# Nanobody substitutions against a polymerase beta nucleotidyltransferase domain

The target is a polymerase beta nucleotidyltransferase domain-containing protein, possibly represented here by a single domain.

Target sequence: MVQIEKQDLLILRSILGKYPYKFYAYGSRIKGNAKKFSDLDLCIMDDINYEVLLKIREALDESDISIHIDIKRWNIDMNEDFRSLIKNDLILFH

Starting nanobody (VHH): QVQLVESGGGLVQAGGSLRLSCAASGNIDDALRWGWYRQTPGSQRELVATILGEDLDNAGNTNYVDSVKGRFTISGDNAKNTVYLQMSSLKPEDTAVYYCNLLLYIEELPAIEQYWGQGTQVTVSS

Structure prediction before any mutation:
Amino acid sequence: MVQIEKQDLLILRSILGKYPYKFYAYGSRIKGNAKKFSDLDLCIMDDINYEVLLKIREALDESDISIHIDIKRWNIDMNEDFRSLIKNDLILFH
Amino acid sequence: QVQLVESGGGLVQAGGSLRLSCAASGNIDDALRWGWYRQTPGSQRELVATILGEDLDNAGNTNYVDSVKGRFTISGDNAKNTVYLQMSSLKPEDTAVYYCNLLLYIEELPAIEQYWGQGTQVTVSS
């Protein structure tokens, strides 16, 4: 499960769909205990140019999405202990 | 209630071809993404290929694991609620149980839910 409102989902898919990367969901929204406005946590396992990541974050920040989208790079922004904790719970979102 | 049923598996010689099918029953109007995964005993399921729900009829926005690129093709038919995996140039290392996966948006939750088929065995002999 990934808890998300339809309106936010449509905006998110329209922005992420412009890029060739796979986005994985984790955190409270996949566990069924997310608060209405808690972050949607995403990570990318693909190699991504940092400038492109900043463009994606900017597009999300400027959109009408009602929640904050946190995007991390799997290999660069996440430590090994945390990756081991969540690796079996990831949901390929996009 | 959505159910996924895979078919088309079997025994084939190395270099051969198979076509897997996954048919969904129930309402899948809000299908977001289909996928094929495979699993060998003692290992976790491995992603093989994905296709976005809106591209099912024309094979746009597809992704493949590197080991199958150029050999496998994911496609589908919206009218039949079915996705396919065309497997060519099969190798012994492609031997696995192949599972169909569907992400579906459930508006009344609201959430995205995952559905899995029961799997179909593919065995590639040398």

The site combines the target's N-terminal loop (Met1 to Glu5), a helix bearing Lys6, Leu9 and Arg13, and a C-terminal strand (Ile91 to His94). Numbering is sequential along each chain and follows no antibody scheme.

All structures, and all verdicts on whether binding rises, falls or holds, come from computation rather than measurement. Each mutant alters the nanobody and is compared with the reference, the best design up to that point.

## 1. Position 105

Changing tyrosine 105 to leucine in CDR3 is strongly disfavored by the calculation. Tyr105 hydrogen-bonds to the backbone of target Ile4 and Lys6 and rests against both residues and Leu9. Leucine has neither ring nor hydroxyl, and the mutant cannot be placed reliably on the target.

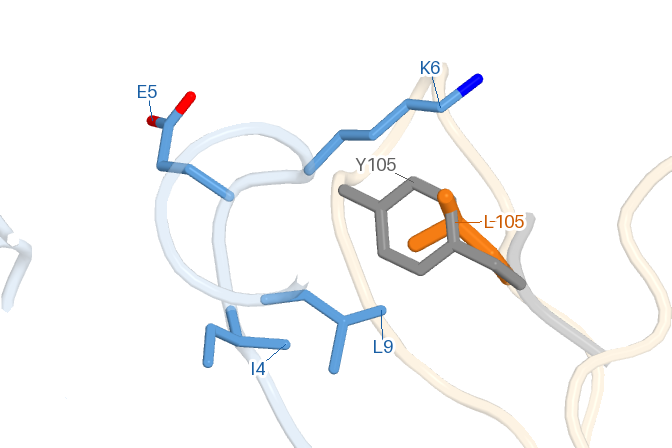
Tyrosine 105 to leucine beside target Ile4, Glu5, Lys6 and Leu9, with the old side chain gray, the new one orange and target residues blue. These views use one predicted model apiece and draw its polar contacts as dashes; the text goes by what most predictions agree on, which may be fewer bonds.

## 2. Positions 33 and 105

With arginine 33 to valine and tyrosine 105 to aspartate, predicted affinity decreases sharply. In the reference, Arg33 of CDR1 lies against target Leu92 and hydrogen-bonds to its backbone, which a valine side chain cannot do. No dependable pose emerges, and either substitution could be responsible.

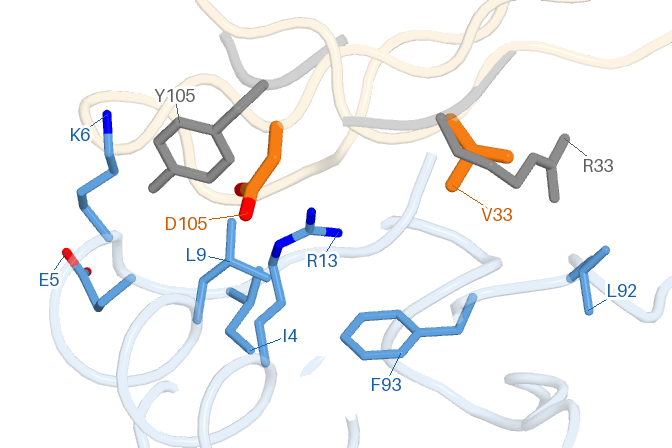
Arginine 33 to valine and tyrosine 105 to aspartate, overlaid on the reference pose near target Ile4, Lys6 and Leu92.

## 3. Positions 103, 105 and 110

A mutant combining leucine 103 to tryptophan, tyrosine 105 to valine and proline 110 to phenylalanine scores far below the reference. Leu103 only grazes target Leu92 and Phe93, while Pro110 sits against target Ile4 and Glu5. The new pose is uncertain. Losing Tyr105 may suffice, though the added bulk could also matter.

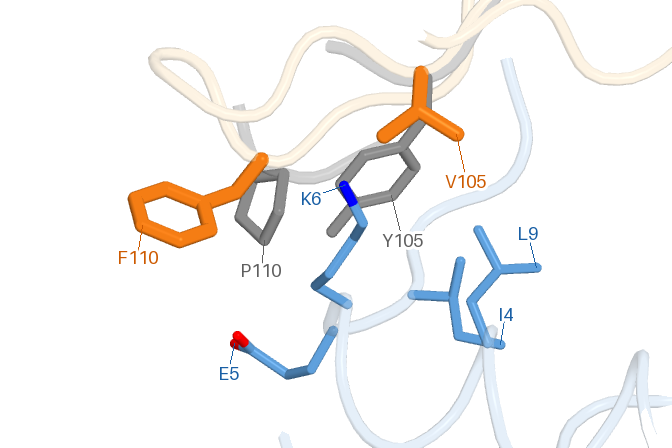
Proline 110 to phenylalanine and tyrosine 105 to valine, overlaid on the reference pose near target Ile4, Glu5, Lys6 and Leu9.

## 4. Positions 30, 53 and 110

Together, aspartate 30 to glutamate, glycine 53 to alanine and proline 110 to valine are favored by the calculation. Glu30 keeps the salt bridge to target Lys6, and position 53 makes no lasting contact before or after. Val110 stays against target Glu5 and gains a backbone-to-backbone hydrogen bond with Ile4. Framework Asn63 also meets target Lys22. The new bond may help, but no substitution is isolated. This mutant becomes the reference.

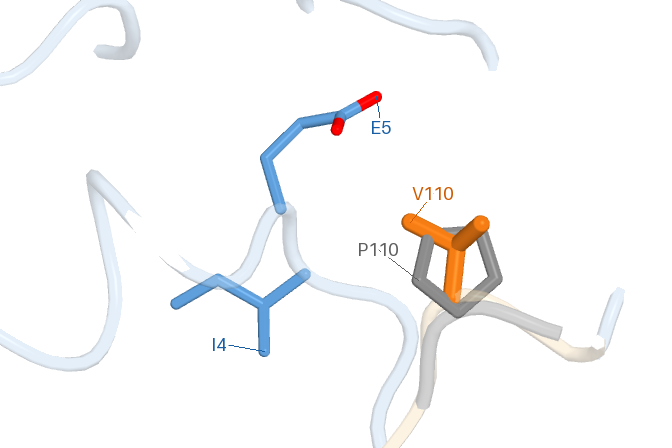
Proline 110 to valine beside target Ile4 and Glu5.

## 5. Position 105

The mutant carrying tyrosine 105 to glutamine is predicted to bind much more weakly. Glutamine could in principle replace tyrosine's hydrogen bonds to the target backbone, yet no reliable pose is found. Polarity alone appears insufficient without the ring that lies against target Lys6 and Leu9.

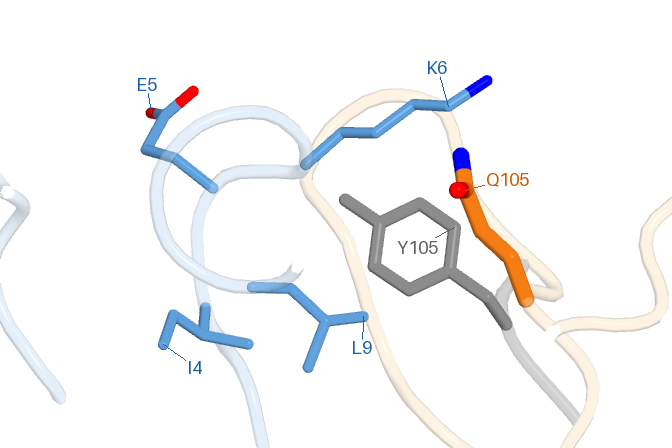
Tyrosine 105 to glutamine near target Ile4, Glu5, Lys6 and Leu9.

## 6. Position 105

On its own, tyrosine 105 to aspartate scores far below the reference. The model finds no settled placement, although target Lys6 offers a nearby positive charge. Short, charged aspartate presumably cannot reproduce tyrosine's reach and packing.

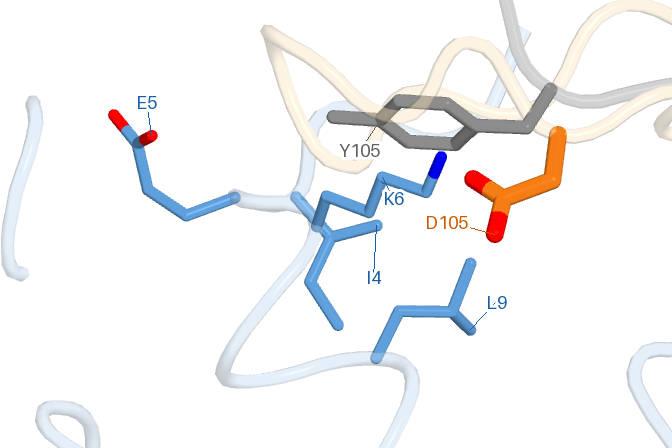
Tyrosine 105 to aspartate, overlaid on the reference pose near target Ile4, Glu5, Lys6 and Leu9.

## 7. Positions 33 and 54

Predicted affinity decreases with arginine 33 to phenylalanine and glutamate 54 to methionine. Phe33 rests on target His94 but gives up the hydrogen bond to Leu92. In CDR2, neutral Met54 forfeits the salt bridge to target Arg13, and nanobody Leu32 loses its backbone hydrogen bond to that arginine. The nonpolar replacements seem not to repay these polar losses.

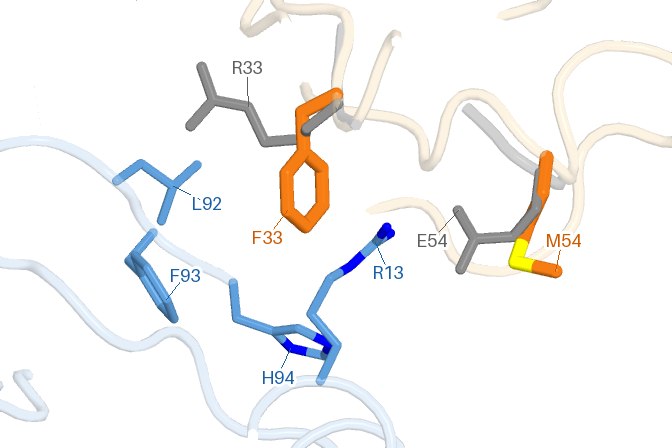
Arginine 33 to phenylalanine and glutamate 54 to methionine near target Arg13, Leu92, Phe93 and His94.

## 8. Positions 33 and 110

The calculation strongly disfavors arginine 33 to serine paired with valine 110 to leucine. Serine, probably too short to reach target Leu92, makes no stable contact, and framework Leu47 also leaves that residue. Leu110 retains the backbone bond to target Ile4 but no longer leans on Glu5. Both substitutions may contribute.

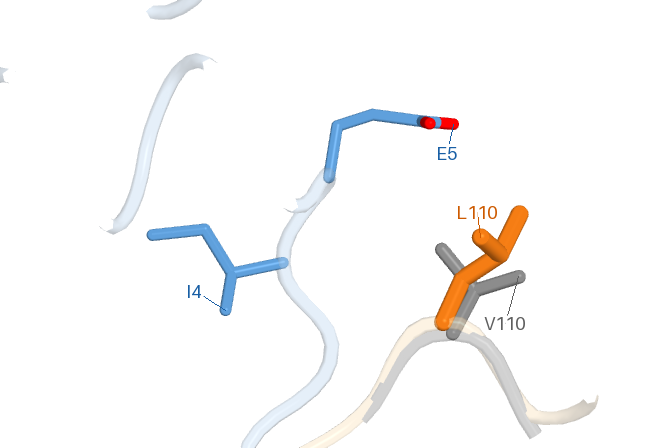
Valine 110 to leucine beside target Ile4 and Glu5.

## 9. Position 33

With arginine 33 to alanine alone, the nanobody is predicted to bind more weakly. Arginine's hydrogen bond and packing at target Leu92 disappear, as does the contact from nanobody Leu47. Position 33 thus appears to steady the neighboring interface too.

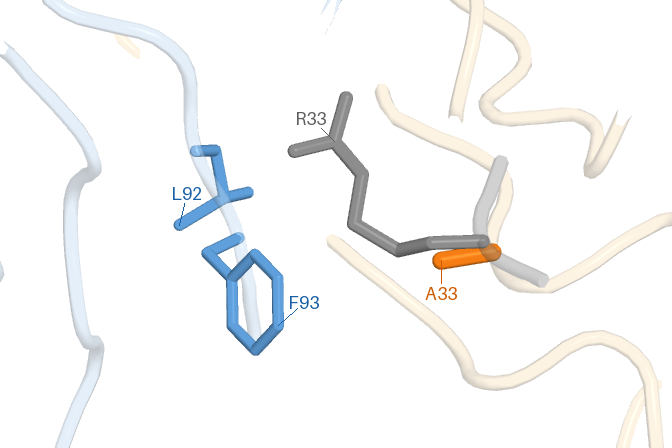
Arginine 33 to alanine near target Leu92 and Phe93.

## 10. Positions 52 and 103

Predicted affinity increases with leucine 52 to glutamine and leucine 103 to methionine. Leu52 in CDR2 only brushes target Arg13 and His94, whereas Gln52 hydrogen-bonds to Arg13, whose guanidinium group suits an amide acceptor. Met103 remains as peripheral to target Leu92 and Phe93 as leucine. Glutamine is the likelier contributor, though it is not tested alone. Both substitutions enter the reference.

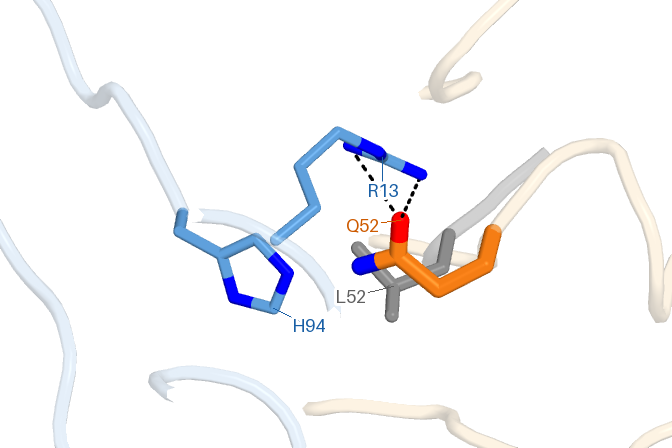
Leucine 52 to glutamine near target Arg13 and His94.

## 11. Positions 33 and 110

The combination of arginine 33 to phenylalanine and valine 110 to tyrosine scores far below the reference. Tyr110 keeps valine's contacts, but the pose shifts. Whereas Arg33 in this reference hydrogen-bonds to the backbone of target Leu92 and Phe93, Phe33 lies against target Leu10 and Arg13. The nanobody's Glu30 loses target Lys6, and its Leu32 loses target Arg13. Fresh packing elsewhere, including framework Tyr37 on target Leu92, apparently cannot compensate.

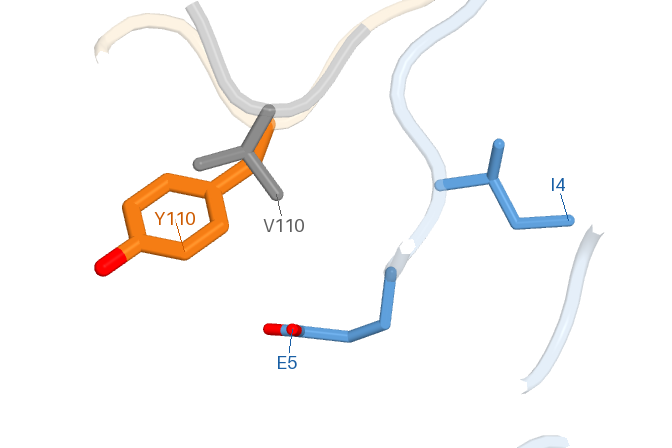
Valine 110 to tyrosine beside target Ile4 and Glu5.

## 12. Positions 30, 52 and 112

A mutant with glutamate 30 to lysine, glutamine 52 to histidine and isoleucine 112 to methionine is disfavored by the calculation. Lys30 replaces the salt bridge with a like charge beside target Lys6, a plausible penalty. His52 still hydrogen-bonds to target Arg13 and also lies against it. Met112 keeps the backbone bond to target Val2 and the packing on Val2, Leu9 and Phe93, but loses Ile4. Nanobody Glu113 gains a hydrogen bond to the backbone of target Met1, evidently too little to offset the losses.

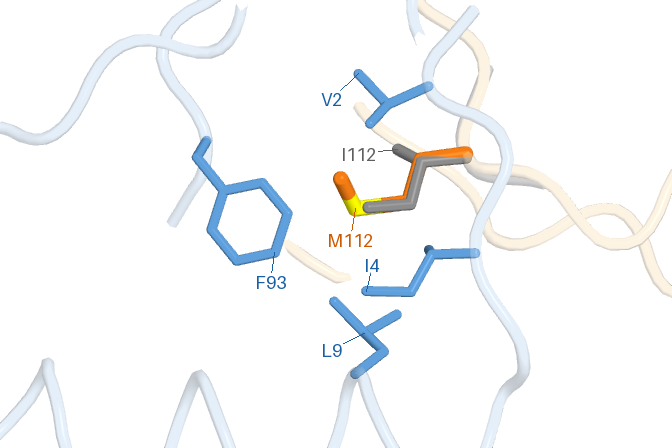
Isoleucine 112 to methionine among target Val2, Ile4, Leu9 and Phe93.

## 13. Positions 30, 33 and 110

Introducing glutamate 30 to aspartate, arginine 33 to glutamate and valine 110 to proline decreases predicted affinity. Asp30 now hardly reaches target Lys6, and nanobody Glu54 loses its bridge to target Arg13. Glu33, normally unable to donate a side-chain hydrogen bond, loses the bonds to the target strand, although Met103 settles against target Leu92. Pro110 keeps the backbone bond to target Ile4, so that bond does not require valine.

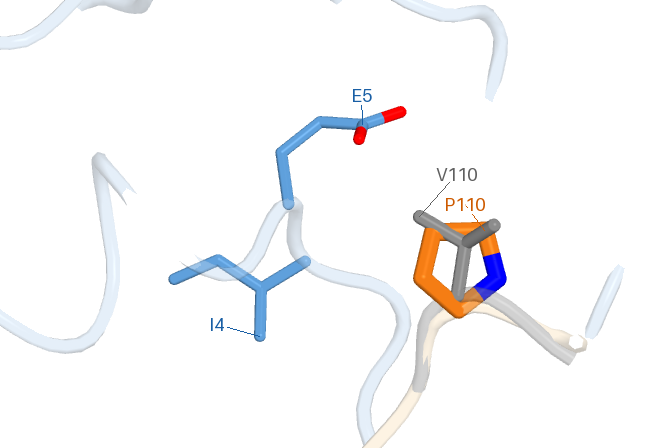
Valine 110 to proline beside target Ile4 and Glu5.

## 14. Position 113

Changing glutamate 113 to arginine leaves predicted affinity about the same. Glu113 rests on target Met1, while Arg113 only skims it. Neither this contact nor the charge seems important, and the reference keeps glutamate.

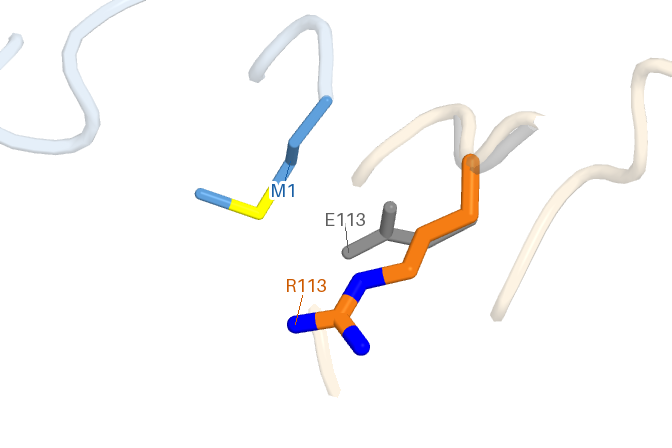
Glutamate 113 to arginine beside target Met1.

## 15. Positions 33, 52 and 107

With arginine 33 to alanine, glutamine 52 to isoleucine and glutamate 107 to aspartate, the nanobody is predicted to bind far more weakly. The first two remove groups that hydrogen-bond to the target strand and Arg13, and the third shortens a side chain that forms a salt bridge with target Lys6. No trustworthy pose results, so their effects cannot be separated.

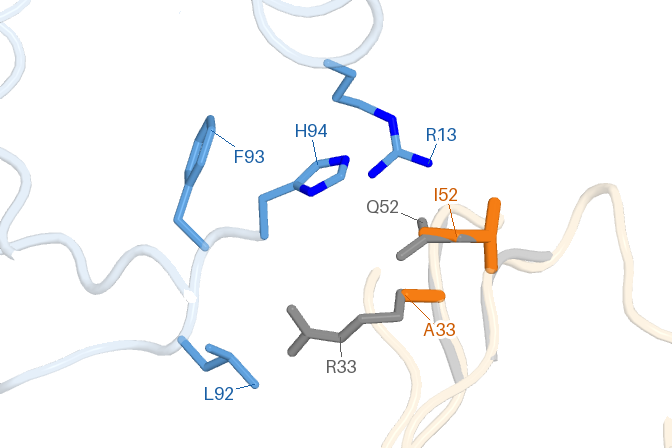
Arginine 33 to alanine and glutamine 52 to isoleucine, overlaid on the reference pose near target Arg13, Leu92, Phe93 and His94.

## 16. Position 33

The single substitution arginine 33 to histidine scores above the reference. His33 preserves the hydrogen bonds to the backbone of target Leu92 and Phe93 and the packing on Leu92, which nanobody Thr50 now also touches. The compact imidazole may do arginine's job while allowing a closer fit. This mutant becomes the reference.

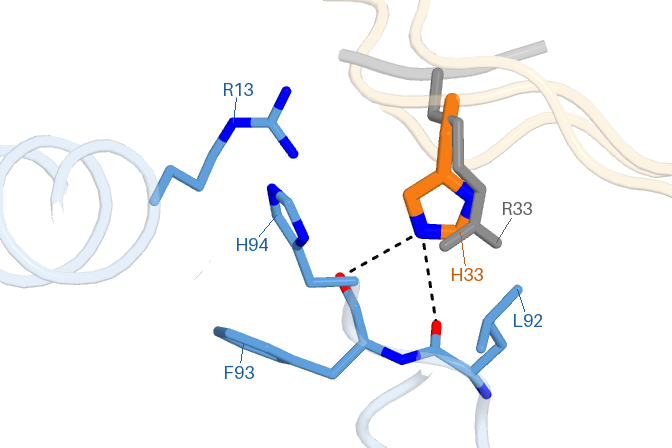
Arginine 33 to histidine near target Arg13, Leu92, Phe93 and His94.

## The resulting design

Mutant 16 is the best overall. It carries Glu30, His33, Gln52, Ala53, Met103 and Val110, has a confidently modelled interface, and is predicted to bind much more tightly than the starting nanobody.

Final sequence: QVQLVESGGGLVQAGGSLRLSCAASGNIDEALHWGWYRQTPGSQRELVATIQAEDLDNAGNTNYVDSVKGRFTISGDNAKNTVYLQMSSLKPEDTAVYYCNLMLYIEELVAIEQYWGQGTQVTVSS

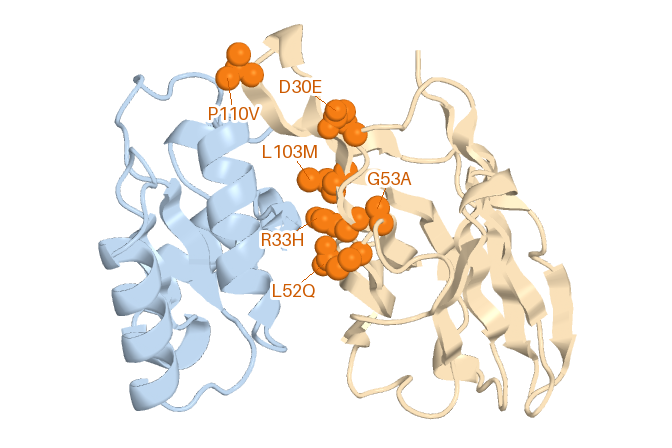
The final complex, with the target pale blue, the nanobody pale orange and side chains that differ from the start as orange spheres.

## What the target wants

The predictions favor tyrosine at nanobody position 105, combining ring packing with hydrogen bonds to the backbone of target Ile4 and Lys6. At 33 they favor a donor that reaches the backbone of target Leu92 and Phe93, with histidine ahead of arginine.

Around the target helix, the favored design places glutamates 30 and 107 against Lys6, and Glu54 and Gln52 against Arg13, with nanobody Leu32 covering Leu9 and Arg13. In CDR3, Val110 and Ile112 pair with the target's N-terminal backbone, and Ile112 supplies hydrophobic packing against target Val2, Ile4, Leu9 and Phe93. Position 113 appears tolerant.

The calculations argue against replacing Tyr105 and against small, nonpolar or acidic side chains at 33. They also suggest avoiding a positive charge at 30 and the loss of polar partners for target Arg13, although that evidence comes only from combined substitutions.